# A Helical Binder on a Mixed Surface: Questions at the Interface

The target is a nucleotidyltransferase domain-containing protein from an unclassified *Roseovarius*, and the binder is a 70-residue helical miniprotein. The site poses a chemical problem: a greasy strand, rich in leucine and valine, lies beside helices and loops that carry arginine, lysine and aspartate. A binder has to bury hydrophobic side chains against the strand and still offer partners to the charges around it. It must also fit small target residues, such as alanine and glycine, where the helices come close.

Every structure and every verdict on binding here is computed; nothing has been tested at the bench.

Target sequence: MSAVAMPRRHGAPDSERAALLATLPRPMQRLIAALASGVNPQAIDIFGSRVTGLARTGSDIDLILLIPGAKVDIDTRKEAGAITCNSHVGADVLLVTEAQFKARTAAPLSFLGSIKPKQVF

Starting binder: PPEPSEEALQAFREMVEANRETIRRLEREGEGDRIAAKFARQVAFEFDLTEEEKEEYKERAREIFEEVIA

Predicted complex (target, then binder):
């Protein structure tokens, strides 16, 4: 019997993730919590201006959700969309599996390899 | 030019259909096109479309959006 649950994506310690999450505006914190609860991803990362510290009030937030399994299924895709739409938060929500994320960050000039995402969940 | 991924277009259609009522509400608030564009980017990213595939995909996705929302 293989392990039933995959380990959480290795990354930032719990205290560091919580501290970073707390720096975001409250509506964005609520969106991230809703995505965590409703989509049940392995991790949620932020990237873009919110990571670089150059974000302005009202800037969109860029999120990557790491999805368990072999592929992102339609129910996960639909739920993430519905949660994001109903949040009224300007957000770009990107979904990938852990395997896809690793493969797509391996190249130094890949989009994911260049943006240095930071884990908040 | 490469054909867009048909799987990505079907996934985009399903997302727009699943959220049709919400998108129509957001259109009254002036945000409907932004949400559709965000869905299109999400799906293109998930399916790892090349830049050439994205150009035709975006055109066909807009057509699907207009069809589903009409």
């Amino acid at each position: 019997m293989s392990a039933v649950a995959m380990p959480r994506r290795h990354g930032a310690p719990d205290s560091e993730r919580a501290a970073l999450l707390a720096t975001l505006p409250r509506p964005m914190q609520r969106l991230i919590a809703a995505l965590a609860s409703g989509v049940n991803p392995q991790a949620i990362d932020i990237f873009g201006s919110r990571v670089t510290g150059l974000a302005r009030t009202g800037s969109d937030i860029d999120l990557i959700l790491l999805i368990p399994g072999a592929k992102v299924d339609i129910d996960t895709r639909k739920e993430a969309g519905a949660i994001t739409c109903n949040s009224h938060v300007g957000a770009d929500v990107l979904l990938v599996t852990e395997a896809q994320f690793k493969a797509r960050t391996a190249a130094p000039l890949s989009f994911l390899g260049s943006i240095k995402p930071k884990q908040v969940f | 030019p490469p054909e867009p991924s048909e799987e990505a277009l079907q996934a985009f259609r399903e997302m727009v259909e699943a959220n049709r009522e919400t998108i129509r509400r957001l259109e009254r608030e002036g945000e409907g096109d932004r949400i559709a564009a965000k869905f299109a980017r999400q799906v293109a990213f998930e399916f790892d479309l090349t830049e050439e595939e994205k150009e035709e995909y975006k055109e066909r996705a807009r057509e699907i959006f207009e069809e589903v929302i009409a």

The starting binder is the first baseline. Each step is compared with the current baseline and replaces it only if it is predicted to bind better.

## The helix faces over Lys78 and Cys85

Ala18, on the binder's helix 1, rests against the target's Lys78. What happens with A18I, which puts a larger, branched side chain there?

The substitution is predicted to weaken binding, and the baseline stays. The model settles on no trustworthy placement for Ile18, so there are no new contacts to read. One possible reason is that the added bulk does not fit.

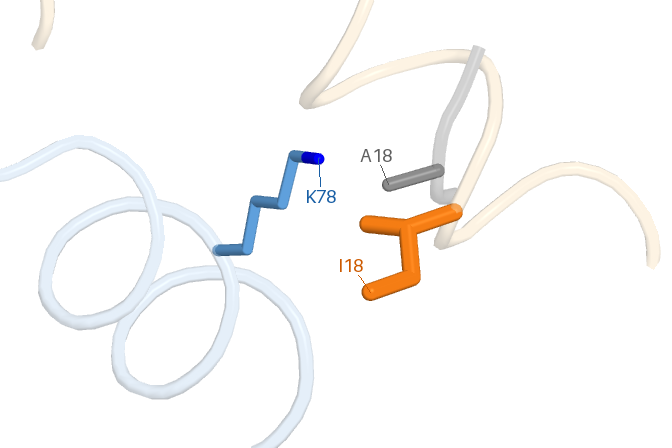
Close-up of A18I near the target's Lys78, with the old side chain gray, the new one orange and the target blue. The close-ups each come from a single predicted structure, whose polar contacts are dashed; only those that persist from model to model count as bonds in the text.

On helix 2, the binder's Phe39 sits against the target's Gly81 and Cys85. Can F39W, a larger aromatic, take over that spot?

Binding is predicted to weaken here too, so Phe39 remains. Trp39 has no reliably modelled position. Tryptophan keeps the aromatic character, so its extra size is the likelier difficulty.

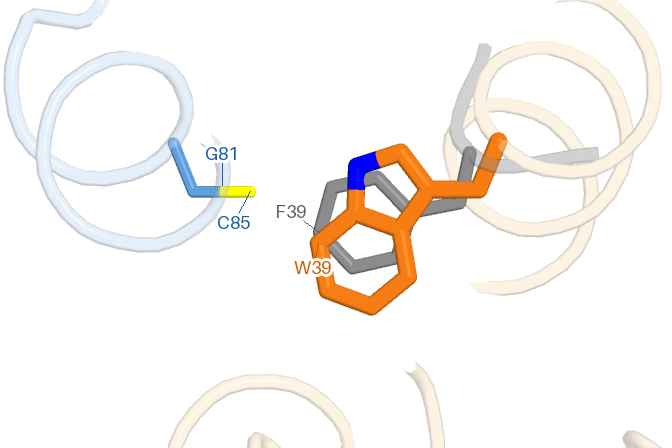
Close-up of F39W with the target's Gly81 and Cys85.

## The loop at Arg104 and the middle of helix 1

Asp48 lies in the loop after the binder's helix 2, where it forms a salt bridge with the target's Arg104. D48E keeps the negative charge and lengthens the side chain. Does the extra length matter?

This step is predicted to strengthen binding by a large margin, and Glu48 enters the baseline. Yet the contacts do not explain it: Glu48 has only slight contact with Arg104 in this model. The whole pose shifts, and the binder's Glu7 gains a salt bridge with the target's Lys71.

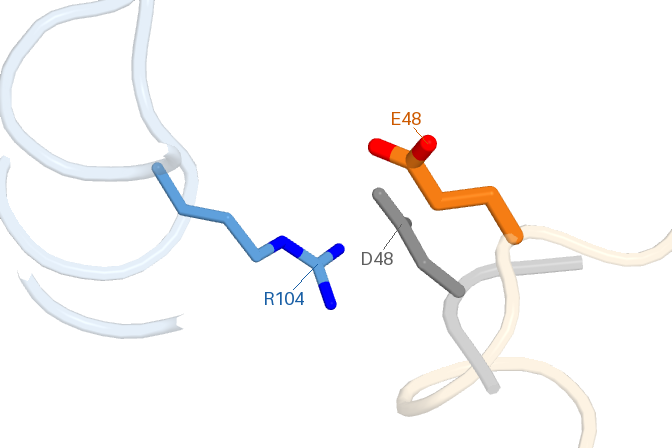
Close-up of D48E with the target's Arg104.

In this shifted pose the binder's Arg25, on helix 1, hydrogen-bonds to the target's His88 and packs against it. What does R25N do, with a shorter, uncharged side chain?

The prediction is weaker binding, and Arg25 is kept. Asn25 holds no lasting contact with the target, perhaps because it is too short to reach. Contacts elsewhere along helix 1 rearrange as well.

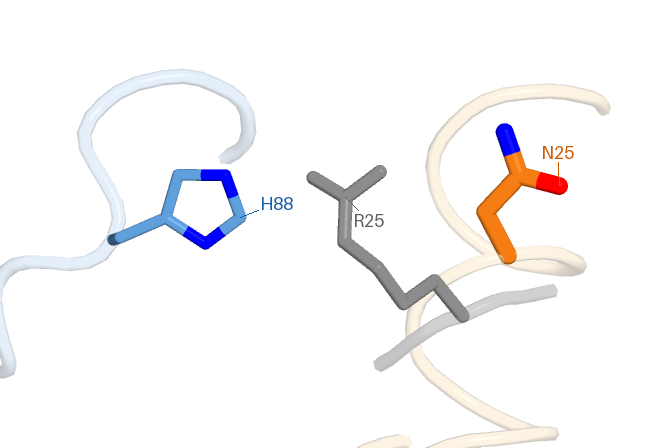
Close-up of R25N with the target's His88.

## The end of helix 2 and the Cys85 patch

Two neighbors near the end of helix 2 change together in F45Y + E46K. The binder's Phe45 packs among the target's Leu94, Val96, Arg104 and Phe111, while Glu46 forms a salt bridge with the target's Arg77. Can the pair be replaced?

Binding is predicted to weaken greatly, and the baseline is unchanged. Neither new side chain is placed with confidence. Lys46 would set a positive charge near Arg77, a plausible source of repulsion, but the step cannot separate that from the effect of Tyr45.

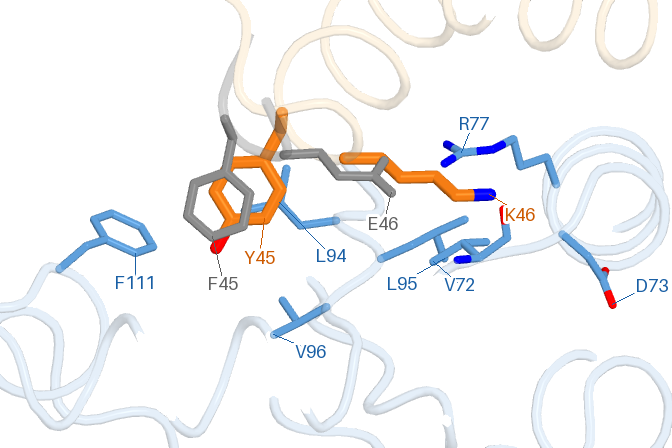
Close-up of F45Y + E46K, laid onto the earlier design's pose, with target residues including Arg77, Leu94, Val96 and Phe111.

Back on helix 1, the binder's Leu26 packs on the target's Cys85. Would L26F, a bulkier hydrophobic group, serve as well?

A large predicted loss of binding follows, and Leu26 stays. The model offers no dependable pose for Phe26. Since both residues are hydrophobic, size or shape is the likelier problem.

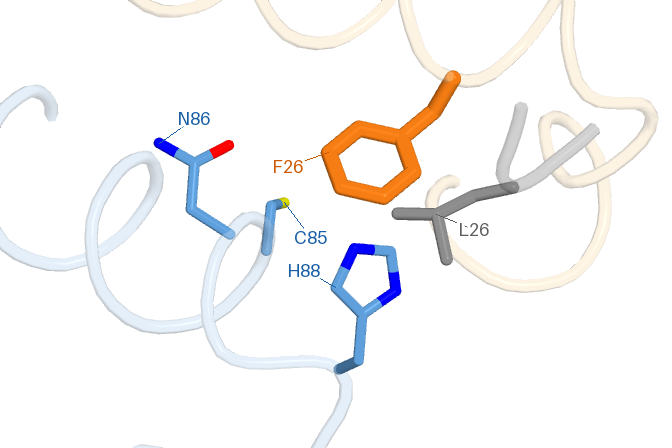
Close-up of L26F with the target's Cys85, Asn86 and His88.

## The helix 2 face toward the strand

The binder's Gln42 points from helix 2 toward the strand and packs on the target's Leu94. Q42M swaps a polar side chain for a hydrophobic one of similar length. How does the site respond?

Met42 is predicted to strengthen binding, and it joins the baseline. It packs on the target's Ala80, Val93 and Leu95, a nonpolar setting that probably suits methionine better than glutamine. The pose shifts again, so other contacts may contribute.

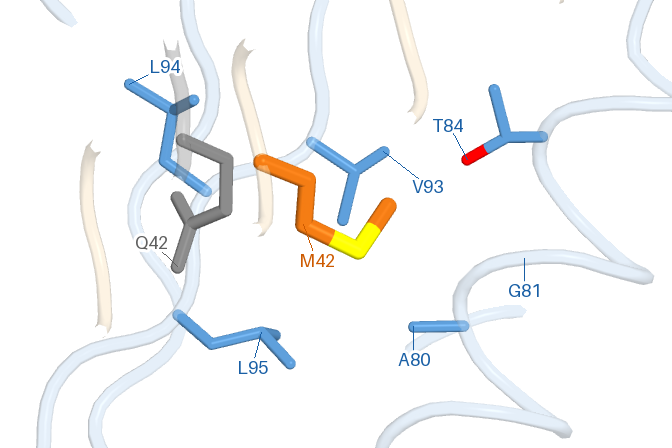
Close-up of Q42M with target residues including Ala80, Val93, Leu94 and Leu95.

One helical turn earlier, the binder's Lys38 forms salt bridges with the target's Asp60 and Asp92, hydrogen-bonds through its side chain to the backbone of Ala91, and packs on Thr84. What if K38W replaces it with a large aromatic?

The model predicts much weaker binding, and Lys38 is retained. Trp38 finds no convincing position. The loss of a positive charge beside two aspartates is a reasonable explanation.

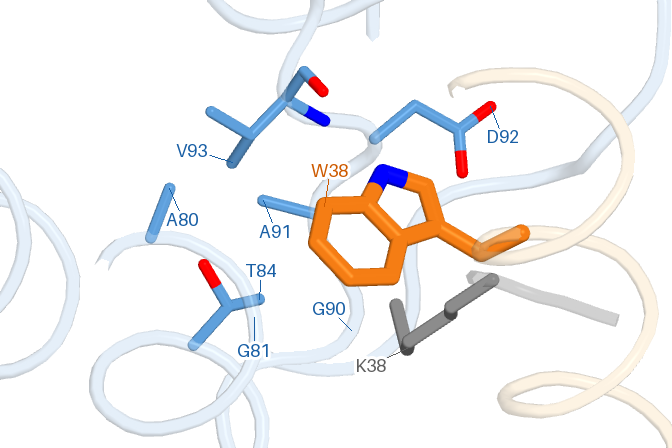
Close-up of K38W with target residues including Thr84, Ala91 and Asp92.

The binder's Glu46 now packs on the target's Val72, keeps its salt bridge with Arg77, and bonds through its own backbone to Gln100. E46D preserves the charge but shortens the side chain. Is the charge enough?

Apparently not: binding is predicted to weaken sharply, and Glu46 stays. No confident contacts can be assigned to Asp46. The shorter side chain may not reach Arg77 properly.

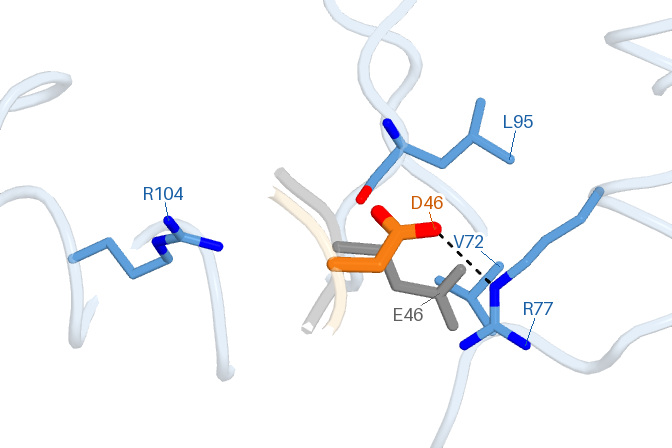
Close-up of E46D with the target's Val72, Arg77, Leu95 and Arg104.

K38V + M42F alters two positions on this face at once. Lys38 still has its aspartate, Thr84 and Ala91 contacts, and Met42 packs on the target's Ala80, Val93 and Leu95. Can a more hydrophobic pair do the job?

The pair is predicted to weaken binding by a wide margin, so neither change is kept. Both new side chains lack a credible pose. Losing the lysine's charge may matter, but the share due to Phe42 cannot be isolated.

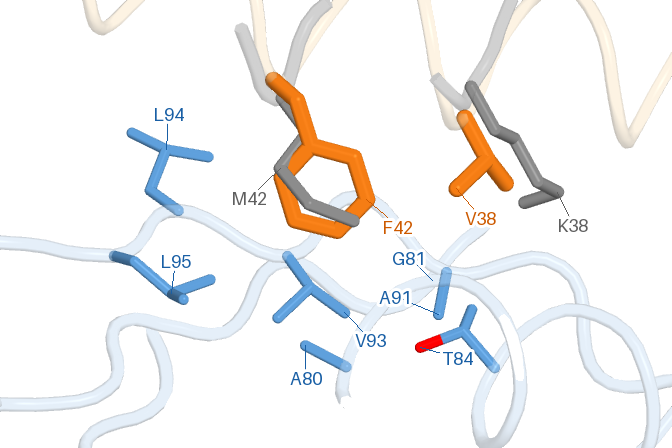
Close-up of K38V + M42F with target residues including Ala80, Ala91, Val93 and Leu95.

E46S + E48K changes both acids near the target's arginines. In the baseline, the binder's Glu46 pairs with the target's Arg77, and Glu48 now forms a clear salt bridge with Arg104. What follows when one charge is removed and the other reversed?

Predicted binding drops steeply, and both glutamates remain. The interface is not modelled confidently. Two favorable charge pairings are given up together, which fits the result without showing which matters more.

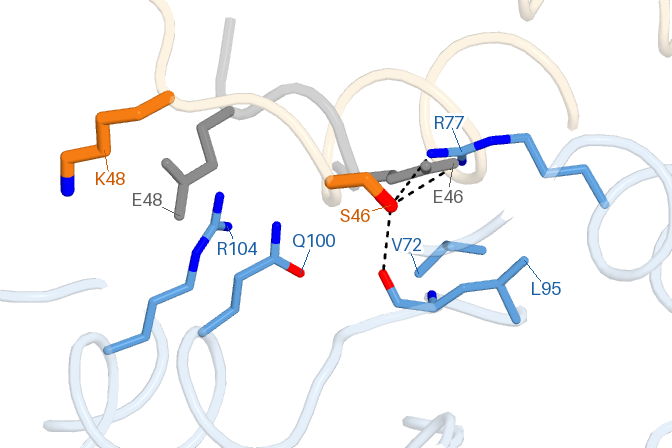
Close-up of E46S + E48K with the target's Val72, Arg77, Leu95, Gln100 and Arg104.

## Helix 1 at Cys85, with the loop again

The next step joins T22N on helix 1 to E48D in the loop. The binder's Thr22 packs on the target's Cys85; Glu48 packs on and salt-bridges Arg104. How do these substitutions fare together?

Together they are predicted to strengthen binding, and both are carried forward. Asn22 still packs on Cys85, and Asp48 still pairs with Arg104. Elsewhere, the binder's Asn19 gains a side-chain hydrogen bond to the backbone of the target's Ala82, and Arg25 gains one to Asn86. Neither substitution can claim the improvement alone.

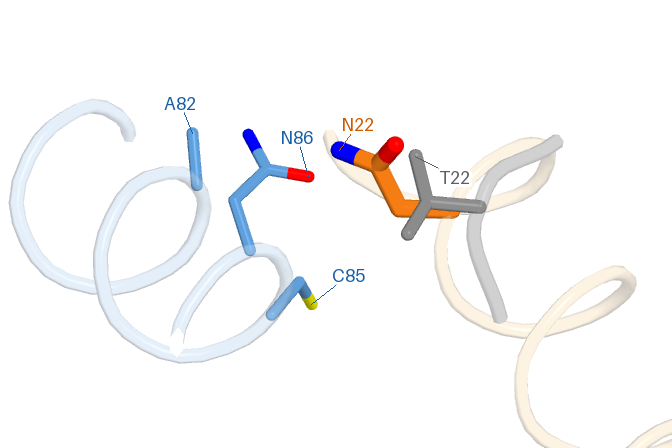
Close-up of T22N with the target's Ala82, Cys85 and Asn86.

## The Arg77 corner

With the baseline altered, E46D can be asked again. The binder's Glu46 still touches the target's Val72, pairs with Arg77, and makes its backbone bond to Gln100. Does the new setting make room for aspartate?

Once more, the substitution is predicted to weaken binding greatly, and Glu46 stays. Asp46 again has no reliable pose. Reach remains a sensible explanation, since the charge is the same.

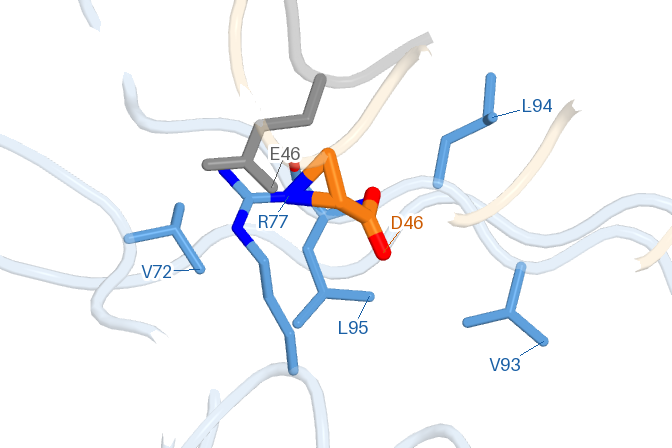
Close-up of E46D in the newer baseline, with target residues including Val72, Arg77 and Leu94.

The binder's Met15, on helix 1, packs on the same Arg77. Does M15L, another hydrophobic side chain, change anything?

Binding is predicted to stay about the same, so the baseline keeps Met15. Leu15 also packs on Arg77, which suggests that either hydrophobic shape is adequate.

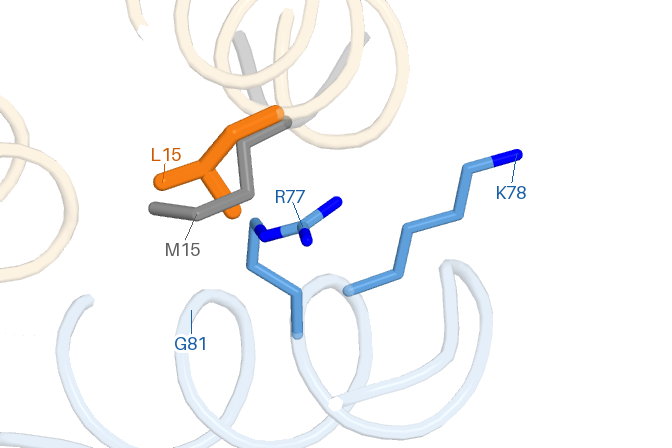
Close-up of M15L with the target's Arg77, Lys78 and Gly81.

## The greasy strand and the outer helix faces

The binder's Phe45 now packs on the target's Ile64, Leu94, Leu95, Val96, Arg104 and Leu112, and its backbone bonds to Arg104. F45L tests it alone. Is a smaller, non-aromatic group sufficient?

Leu45 is predicted to weaken binding, and Phe45 is kept. The backbone bond survives, but the side chain now packs only on the target's Leu94 and Phe111. The smaller group probably fills less of the greasy surface.

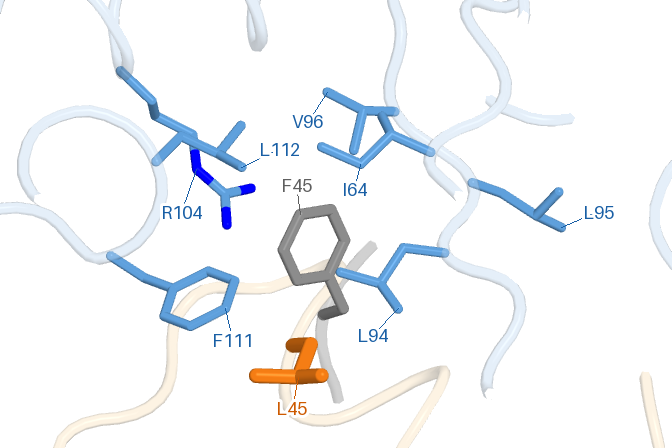
Close-up of F45L with target residues including Ile64, Leu94, Val96, Arg104 and Leu112.

Val16 sits on helix 1 without a lasting contact with the target. What does V16S, a polar replacement, do?

Predicted binding hardly moves, and Val16 stays. Ser16 makes no steady contact either, in keeping with a position away from the interface.

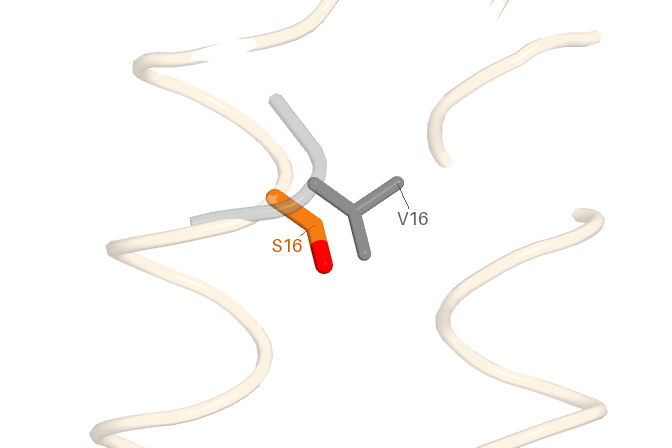
Close-up of V16S, where no target residue is close enough to be drawn.

Ala11, near the start of helix 1, packs on the target's Arg77. Does A11G, which removes its small side chain, cost anything?

No real change in binding is predicted, and Ala11 remains. Gly11 only grazes Arg77, while the binder's Glu14 gains a salt bridge with that arginine. Such gains may offset contacts lost elsewhere.

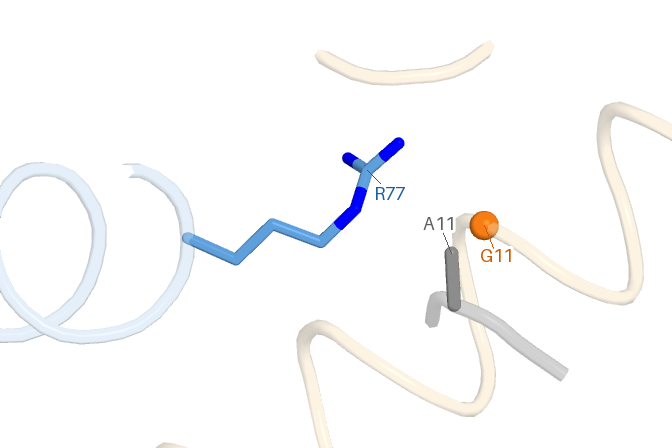
Close-up of A11G with the target's Arg77.

A37G + E59R pairs a position on helix 2 with one on helix 3. Neither the binder's Ala37 nor its Glu59 has a steady target contact. Do the two substitutions register at all?

They leave predicted binding essentially unchanged, and the baseline stands. Gly37 and Arg59 also make no steady contact, so the interface offers no reason for a shift.

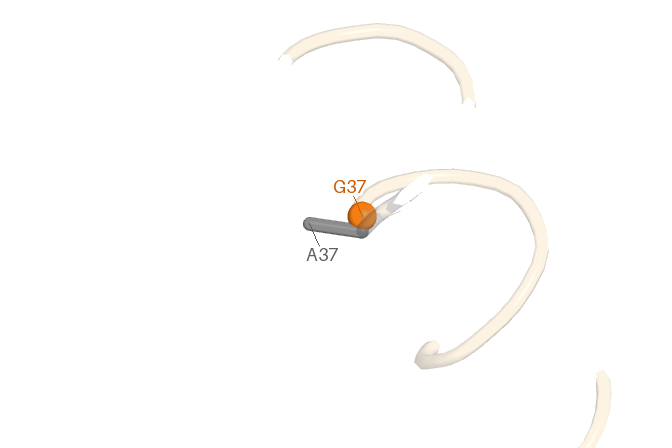
Close-up of A37G, where no target residue is close enough to be drawn.

## The resulting interface

The best design overall is the baseline set by T22N + E48D. It differs from the starting binder by T22N and Q42M, since position 48 has returned to aspartate, and it is predicted to bind far more strongly than the start.

Final binder: PPEPSEEALQAFREMVEANRENIRRLEREGEGDRIAAKFARMVAFEFDLTEEEKEEYKERAREIFEEVIA

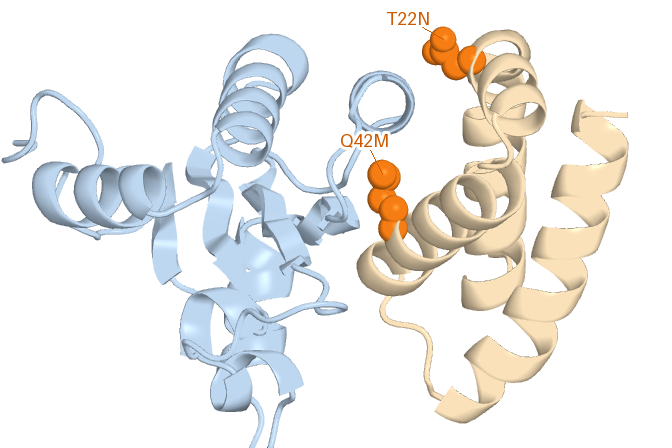
The whole final complex, with the target pale blue, the binder pale orange, and side chains that differ from the start shown as orange spheres.

## What this target wants from a binder

The predictions favor a binder that matches the site's mixed chemistry. Against the strand, position 45 favors phenylalanine: leucine alone is predicted to be weaker, while tyrosine was tried only beside a second change. Position 42 favors methionine over glutamine; phenylalanine there remains unresolved because Lys38 changed with it.

Around the strand, charge and reach both count. Position 46 favors glutamate facing the target's Arg77, and aspartate is predicted to be much weaker in two different baselines. Position 38 favors lysine, near the target's Asp92 and the backbone of Ala91. Arginine at 25 is favored over asparagine. An acid at 48 suits Arg104, but the choice between aspartate and glutamate depends on the surrounding design and is not settled; lysine there was tested only alongside the loss of Glu46.

Where the helices sit close, the predictions favor restraint in size: alanine at 18, leucine at 26 and phenylalanine at 39 all do better than the larger replacements tried. Asparagine at 22 is compatible with the Cys85 contact, though its own benefit is unproven. Positions 11 and 15 tolerate the modest changes tested, as does position 16, which makes no steady contact.

What to avoid, then, is extra bulk at the tight helix positions, lost or reversed charge beside the target's arginines and aspartates, and a smaller side chain in place of Phe45.